# Side-chain replacements in a minibinder against a DUF523 protein

A lysine at the head of a short loop rich in glycine and asparagine marks the site examined here, on a DUF523 domain-containing protein from Bacillota. The binder was a helical minibinder of 93 residues. All structures and outcomes were computed, so the effects on binding, however believable, remain unmeasured predictions.

Target sequence: MYLVSACLLSENCKYSGGNNECRWVKDFLKDKDYLPVCPEALGGLPTPRPPAELINGRAIDKNGKDVTENFIIGAEKTLQEAKKKAEELGQTLELAILKANSPSCGSGRIYDGTFTGKRINGDGIFAELLKKHDIPVITEEDEIKIKG

Starting binder: MTEKQQERRMKLKARPEVRKVMEEISEEYLGQLPPSKREDIKDLMMTMIIFGEDNYEGIFEENGVDSEKAEEFYEKMKEKLEEYLEEFEKKEQ

At the start, the binder's third helix lay across the site. Its Asp40 formed salt bridges with target Lys14 and Lys99, and its Asp43 paired with the same Lys14. Further along, binder Thr47 packed against target Pro51 and Lys62. Each trial made replacements in the best binder so far, called the incumbent, and was compared with it.

## Trial 1. S36N

Binder Ser36, in helix 3, hydrogen-bonded to target Asn20 and Glu140. Replacing it with asparagine left predicted binding about the same, and the incumbent stayed. Asn36 kept the backbone hydrogen bond to Asn20 but otherwise only packed against the two residues, suggesting that the serine's other bonds were dispensable.

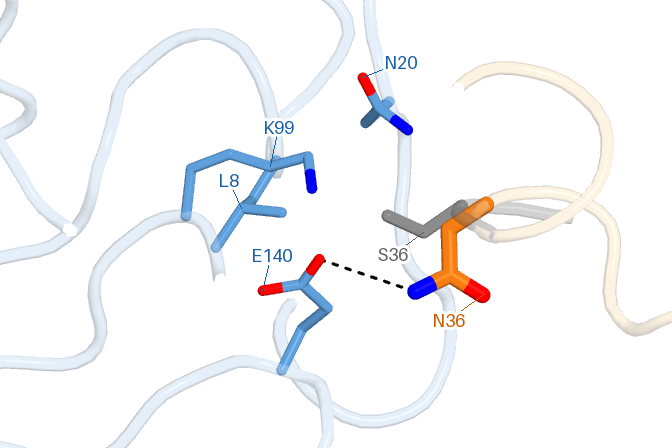
S36N beside target Asn20 and Glu140, with the old side chain gray, the new one orange and target residues blue. Only one of the repeated predictions is pictured each time, with dashes for its possible hydrogen bonds; some don't hold up in repeat predictions, and the text doesn't count them.

## Trial 2. A14G and E53M

Binder Ala14, in helix 1, rested on target Pro48, while binder Glu53, in a loop, formed a salt bridge with target Lys62. The double replacement came out far behind in the prediction and was dropped. No reliable complex emerged. Glycine can loosen a helix and methionine cannot form a salt bridge, so either could have been responsible.

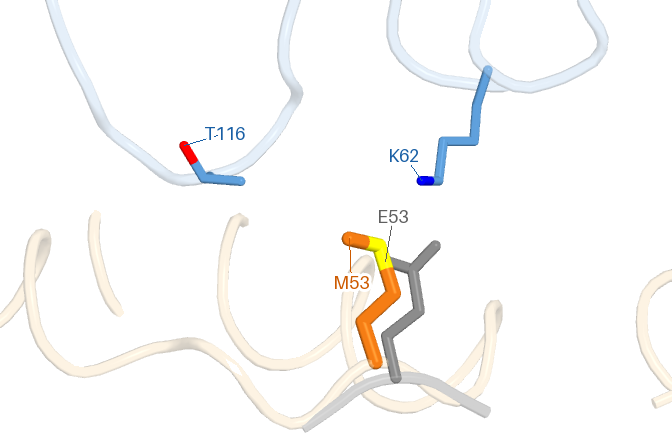
E53M, overlaid on the earlier pose, near target Lys62 and Thr116.

## Trial 3. L44Q and F51E

In helix 3, binder Leu44 packed against target Tyr111, and binder Phe51 against target Lys62. Together, these replacements were predicted to diminish binding sharply, and neither was kept. The binder could not be placed with confidence. Losing nonpolar surface at both positions may have cost more than a glutamate near Lys62 could recover.

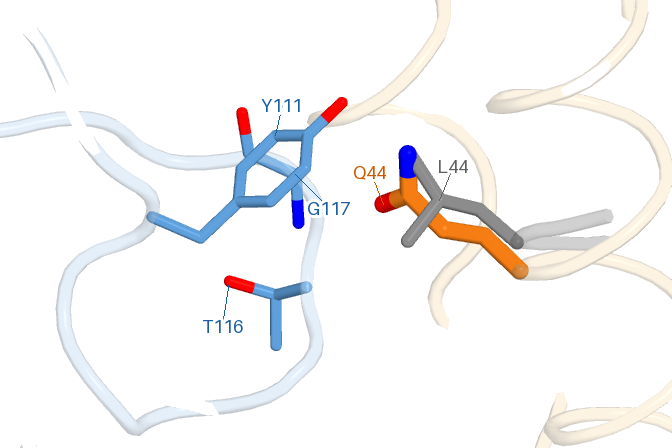
L44Q, overlaid on the earlier pose, near target Tyr111, Thr116 and Gly117.

## Trial 4. G58A

Binder Gly58, in helix 4, only grazed target Thr116. The alanine variant came out ahead in the prediction and became the incumbent. Ala58 packed on Thr116, and binder Leu44 shifted there from target Tyr111, although binder Glu62 lost its salt bridge to target Arg119. The added methyl group probably filled a small gap and steadied the helix.

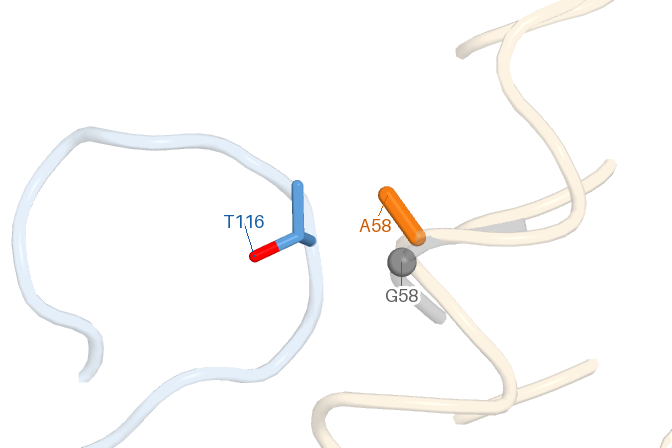
G58A beside target Thr116, with the old binder overlaid on the new pose.

## Trial 5. L44Q

Binder Leu44 now lay against target Thr116 and Gly117. Glutamine, tried alone, was predicted to diminish binding and was not retained. It turned to target Tyr111, packing against it and making a hydrogen bond. In this background, that bond apparently did not repay the loss of the leucine's packing.

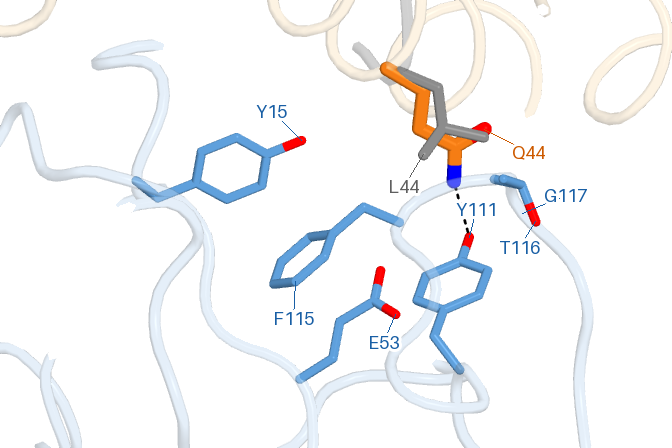
L44Q among target Tyr111, Phe115, Thr116 and Gly117.

## Trial 6. R19M and L44R

Binder Arg19, in helix 2, brushed target Asn12, and binder Leu44 still packed on target Thr116 and Gly117. The pair fell far behind in the prediction and was discarded. With no dependable pose, the cause remained open, though a long, charged arginine may have fitted poorly in the leucine's place.

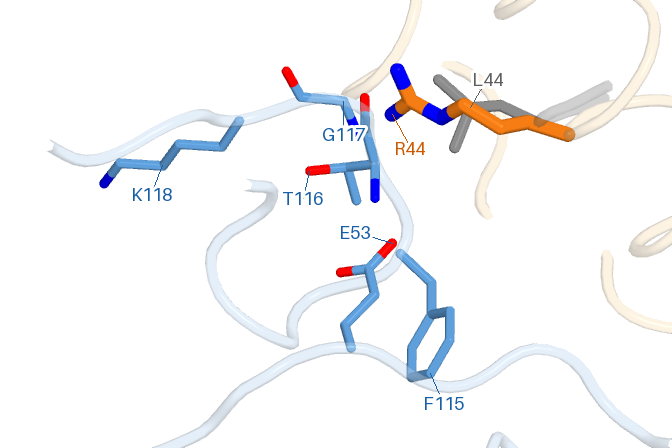
L44R, overlaid on the earlier pose, near target Phe115, Thr116, Gly117 and Lys118.

## Trial 7. K13Q

Binder Lys13, in helix 1, had no persistent contact with the target. Glutamine was predicted to boost binding and was carried forward. Gln13 packed on target Ser16, and binder Arg19 gained a hydrogen bond to the backbone of target Gly17. A neutral amide may have approached this loop, which carries target Lys14, more easily than another positive charge.

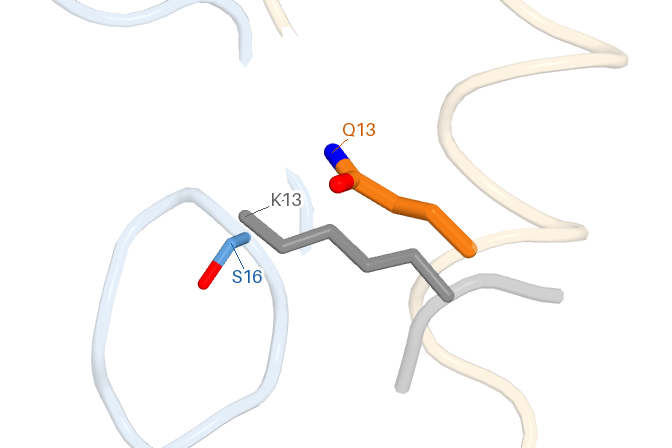
K13Q beside target Ser16.

## Trial 8. I59L

Binder Ile59, in helix 4, packed against target Thr116. With leucine there, the design came out level in the prediction, so isoleucine remained. Leu59 made only glancing contact with target Thr116 and Gly117, and binder Ala58 lost its packing. Binder Leu44 returned to target Tyr111 and binder Glu62 settled on Gly117, perhaps offsetting the losses.

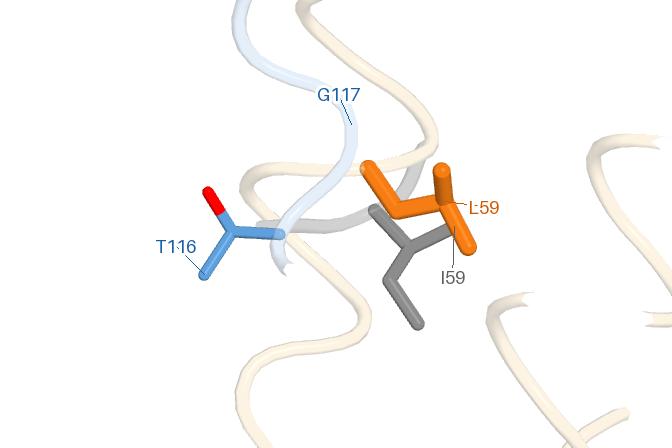
I59L beside target Thr116 and Gly117.

## Trial 9. R19I

Binder Arg19 was hydrogen-bonded to the backbone of target Gly17. Isoleucine came out behind in the prediction and was set aside. It scarcely reached target Gly17 and Gly18, and binder Ser36 lost its hydrogen bonds, although binder Glu39 gained a salt bridge to target Lys14. The exposed backbone of this loop probably favored a long hydrogen-bond donor.

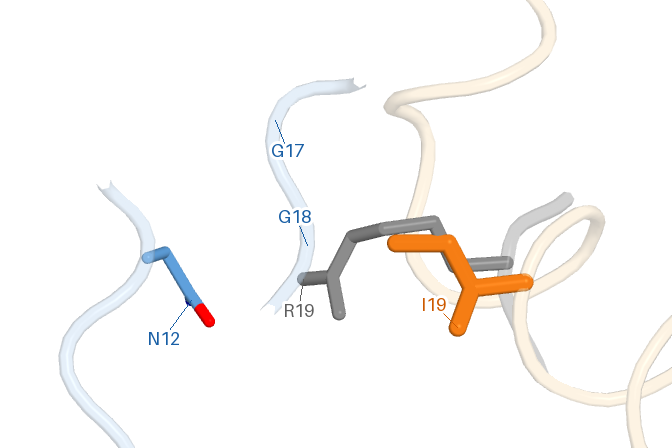
R19I near target Asn12, Gly17 and Gly18.

## Trial 10. A14P

Binder Ala14 sat against target Pro48. Proline was predicted to diminish binding greatly, leaving the incumbent in place. It still packed on Pro48 and also reached target Gly17, but binder Arg19 and Ser36 lost their hydrogen bonds to target Gly17 and Asn20. Lacking a backbone NH, proline may have distorted helix 1 and shifted the binder.

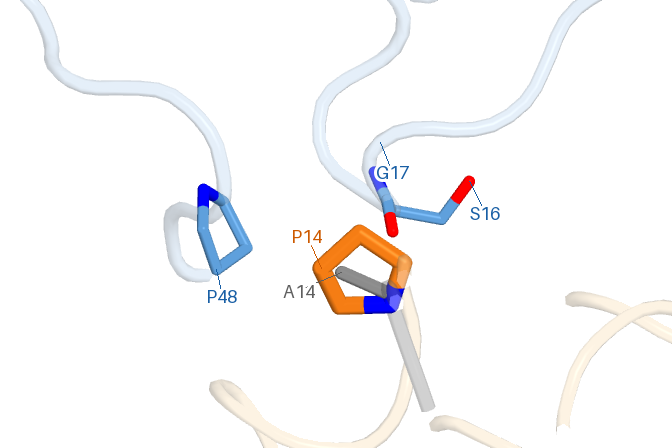
A14P near target Ser16, Gly17 and Pro48.

## Trial 11. L44M, F51M, E62D and N63E

In helix 3, binder Leu44 packed on target Thr116 and Gly117, and binder Phe51 on target Lys62 and Asn63. In helix 4, binder Glu62 lay against target Thr116 and Lys118, while the binder's own Asn63 skimmed Thr116 and Gly117. The combination came out far behind in the prediction and was rejected. It gave no trustworthy pose, and no single replacement could be blamed.

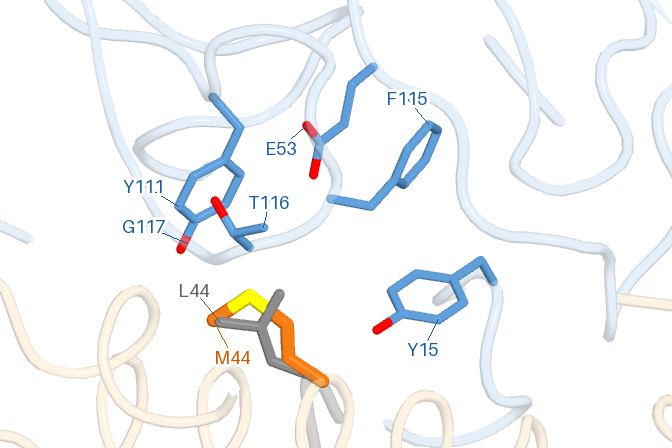
L44M among target Tyr111, Phe115, Thr116 and Gly117.

## Trial 12. I59V and E62L

Binder Ile59 and Glu62 both packed on target Thr116, with Glu62 also meeting target Lys118. A steep loss of binding was predicted for the pair, which was not kept. The binding position was uncertain. Shortening one side chain and removing the other's charge may have weakened the fit of helix 4 against this target loop.

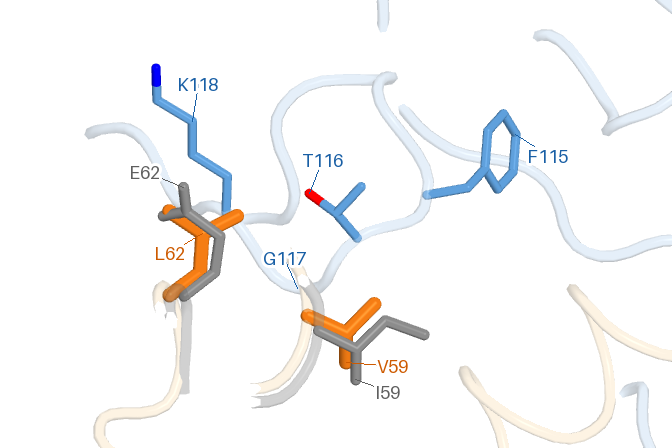
I59V and E62L, overlaid on the earlier pose, near target Thr116, Gly117 and Lys118.

## Trial 13. E3R, M10R, E39T and A58D

In helix 1, binder Glu3 grazed target Asn63, and binder Met10 packed on target Arg49 and Pro50. Binder Glu39 rested on target Asn20, and binder Ala58 on target Thr116. The set made little difference to predicted binding and was not adopted.

Arg3 hydrogen-bonded to the backbone of target Asn63, and Arg10 extended its packing to target Pro48. Thr39 and Asp58 made only faint contact, while binder Arg19 and Ser36 lost hydrogen bonds. Gains and losses may have cancelled.

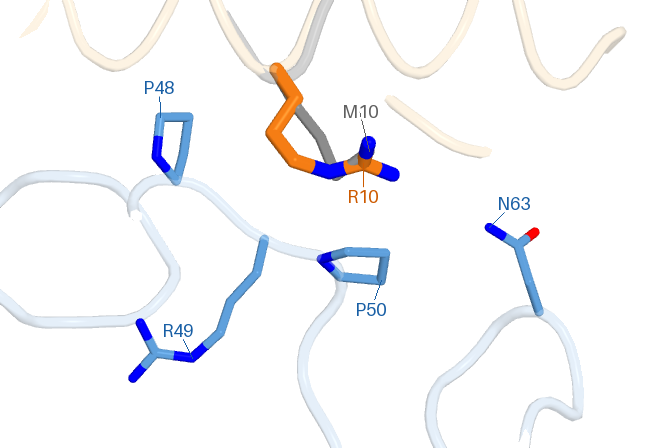
M10R near target Pro48, Arg49 and Pro50.

## Trial 14. S36N, L44Q, F51Y and E79A

Binder Ser36 bonded to target Asn20 and Glu140, binder Leu44 packed on target Thr116 and Gly117, and binder Phe51 lay against target Lys62 and Asn63. Binder Glu79, in helix 5, had no lasting target contact. This variant came out ahead in the prediction, and all four replacements entered the incumbent.

Tyr51 preserved the ring's packing and added a hydrogen bond to target Asn63. Gln44 bonded to target Tyr111, Asn36 kept the backbone bond to Asn20, and Ala79 stayed clear. Binder Gln13 and Arg19 now both bonded to the backbone of target Ser16. In earlier backgrounds S36N alone had been neutral and L44Q alone unfavorable, making the tyrosine a plausible contributor, but it was never tested separately.

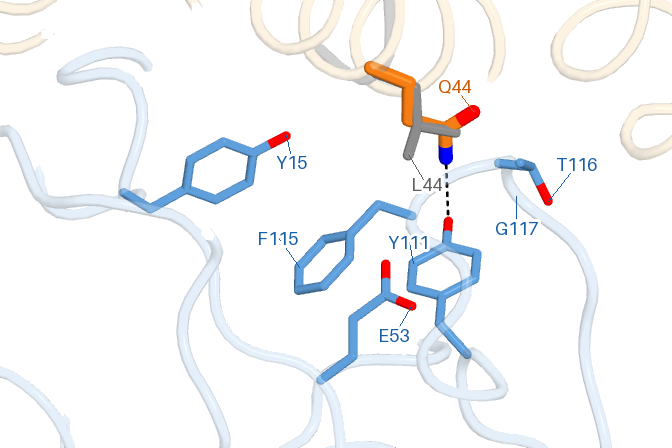
L44Q near target Tyr111, Thr116 and Gly117.

## Trial 15. Q6I and F88A

Binder Gln6, in helix 1, lightly touched target Asn63, and binder Phe88, in helix 5, made no regular target contact. The two replacements were predicted to boost binding and were both retained. Ile6 was just as peripheral and Ala88 remained off the interface, so the contacts did not explain the gain.

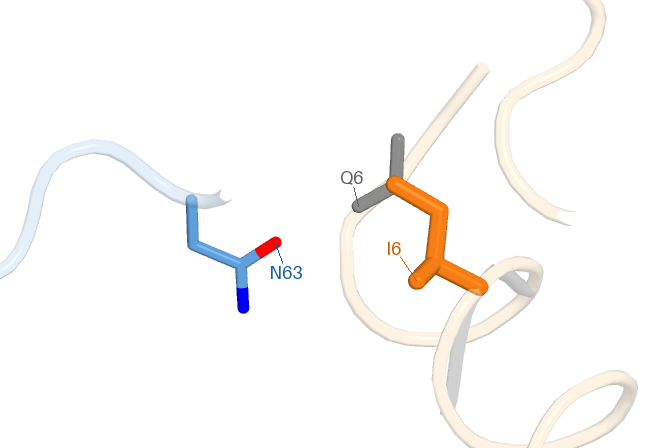
Q6I near target Asn63.

## Trial 16. E62W

Binder Glu62 packed against target Gly117 and Lys118. Tryptophan put the design far behind in the prediction, and glutamate stayed. No convincing complex was found. The large ring may have crowded the loop, and it also removed a negative charge near target Lys118 and Arg119.

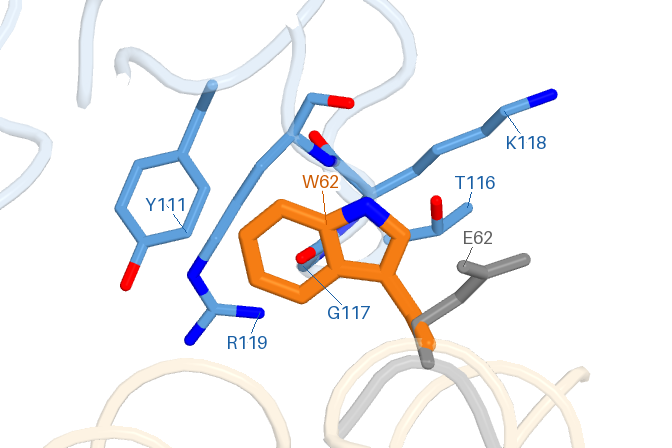
E62W, overlaid on the earlier pose, near target Gly117, Lys118 and Arg119.

## Trial 17. Q44M and Y51M

Binder Gln44 hydrogen-bonded to target Tyr111, while binder Tyr51 packed on target Lys62 and Asn63 and bonded to the latter. The methionine pair was predicted to diminish binding severely and was dropped. Met44 packed on target Tyr111 and Gly117, Met51 reached only Lys62, and binder Met10 lost contact with target Arg49 and Pro50. Flexible nonpolar chains apparently substituted poorly for the hydrogen bonds and the ring, though their separate effects were unknown.

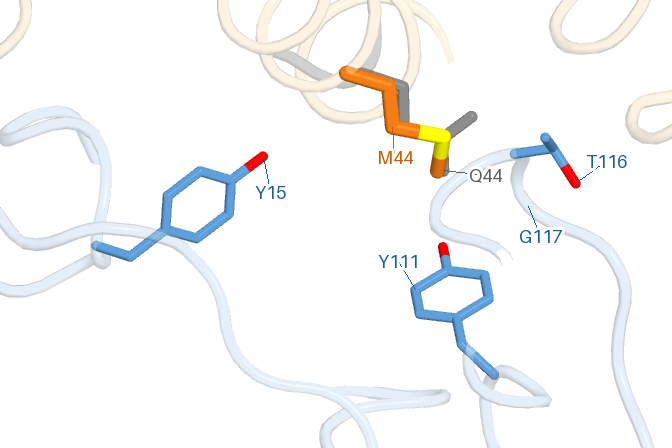
Q44M near target Tyr111, Thr116 and Gly117.

## Trial 18. D43Q

Binder Asp43, in helix 3, formed a salt bridge with target Lys14 and a hydrogen bond with target Ser16. Glutamine came out far behind in the prediction and was not kept. Gln43 offered Lys14 only a neutral hydrogen bond and merely packed on Ser16. Binder Arg19 and Asn36 also lost bonds to the same loop, suggesting that the short, charged aspartate had anchored the whole arrangement.

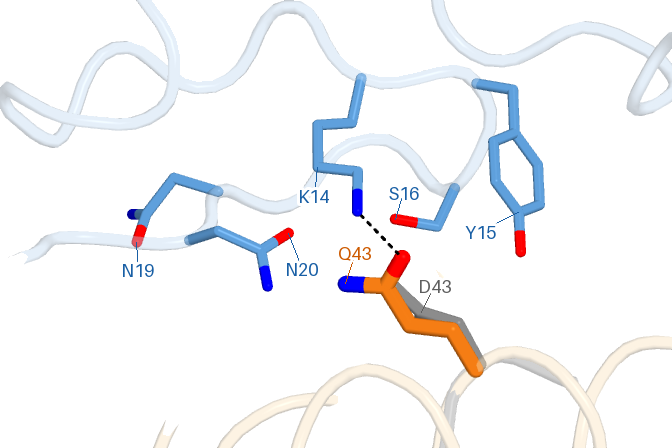
D43Q near target Lys14, Ser16 and Asn20.

## The final design

The incumbent from trial 15 was the best overall, carrying Q6I, K13Q, S36N, L44Q, F51Y, G58A, E79A and F88A. It came out far ahead of the starting binder in the prediction, with a confidently modelled interface.

Final binder: MTEKQIERRMKLQARPEVRKVMEEISEEYLGQLPPNKREDIKDQMMTMIIYGEDNYEAIFEENGVDSEKAEEFYEKMKAKLEEYLEEAEKKEQ

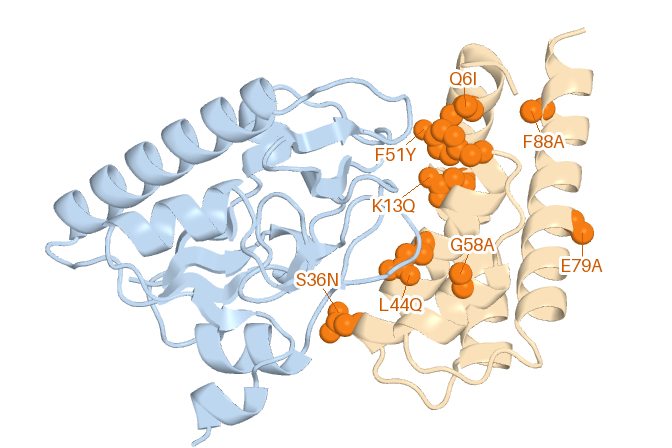
The final complex, with the target pale blue, the binder pale orange and side chains that differ from the start as orange spheres.

## What the predictions favored

The predictions favored a polar grip on the target loop from Lys14 to Asn20. Aspartate at binder position 43 had the clearest support, alongside Asp40, which was never varied. Glutamine at binder position 13 and arginine at 19 bonded to the loop's backbone, while position 36 accepted serine or asparagine.

Around this core, the favored binder placed Met10 and a small, helix-compatible Ala14 against target Pro48 to Pro50, and Thr47 against target Pro51. An aromatic ring at binder position 51 and glutamate at 53 met target Lys62, although both were changed only in combinations. Near target Thr116 to Lys118, alanine was preferred to glycine at binder position 58, isoleucine or leucine served at 59, and glutamate persisted at 62. Position 44 depended on context, with glutamine bonding to target Tyr111 but advancing only in company.

The predictions argued against neutralizing binder Asp43 and against proline at 14, isoleucine at 19 or tryptophan at 62. Every variant lacking the ring at 51 also fell far behind.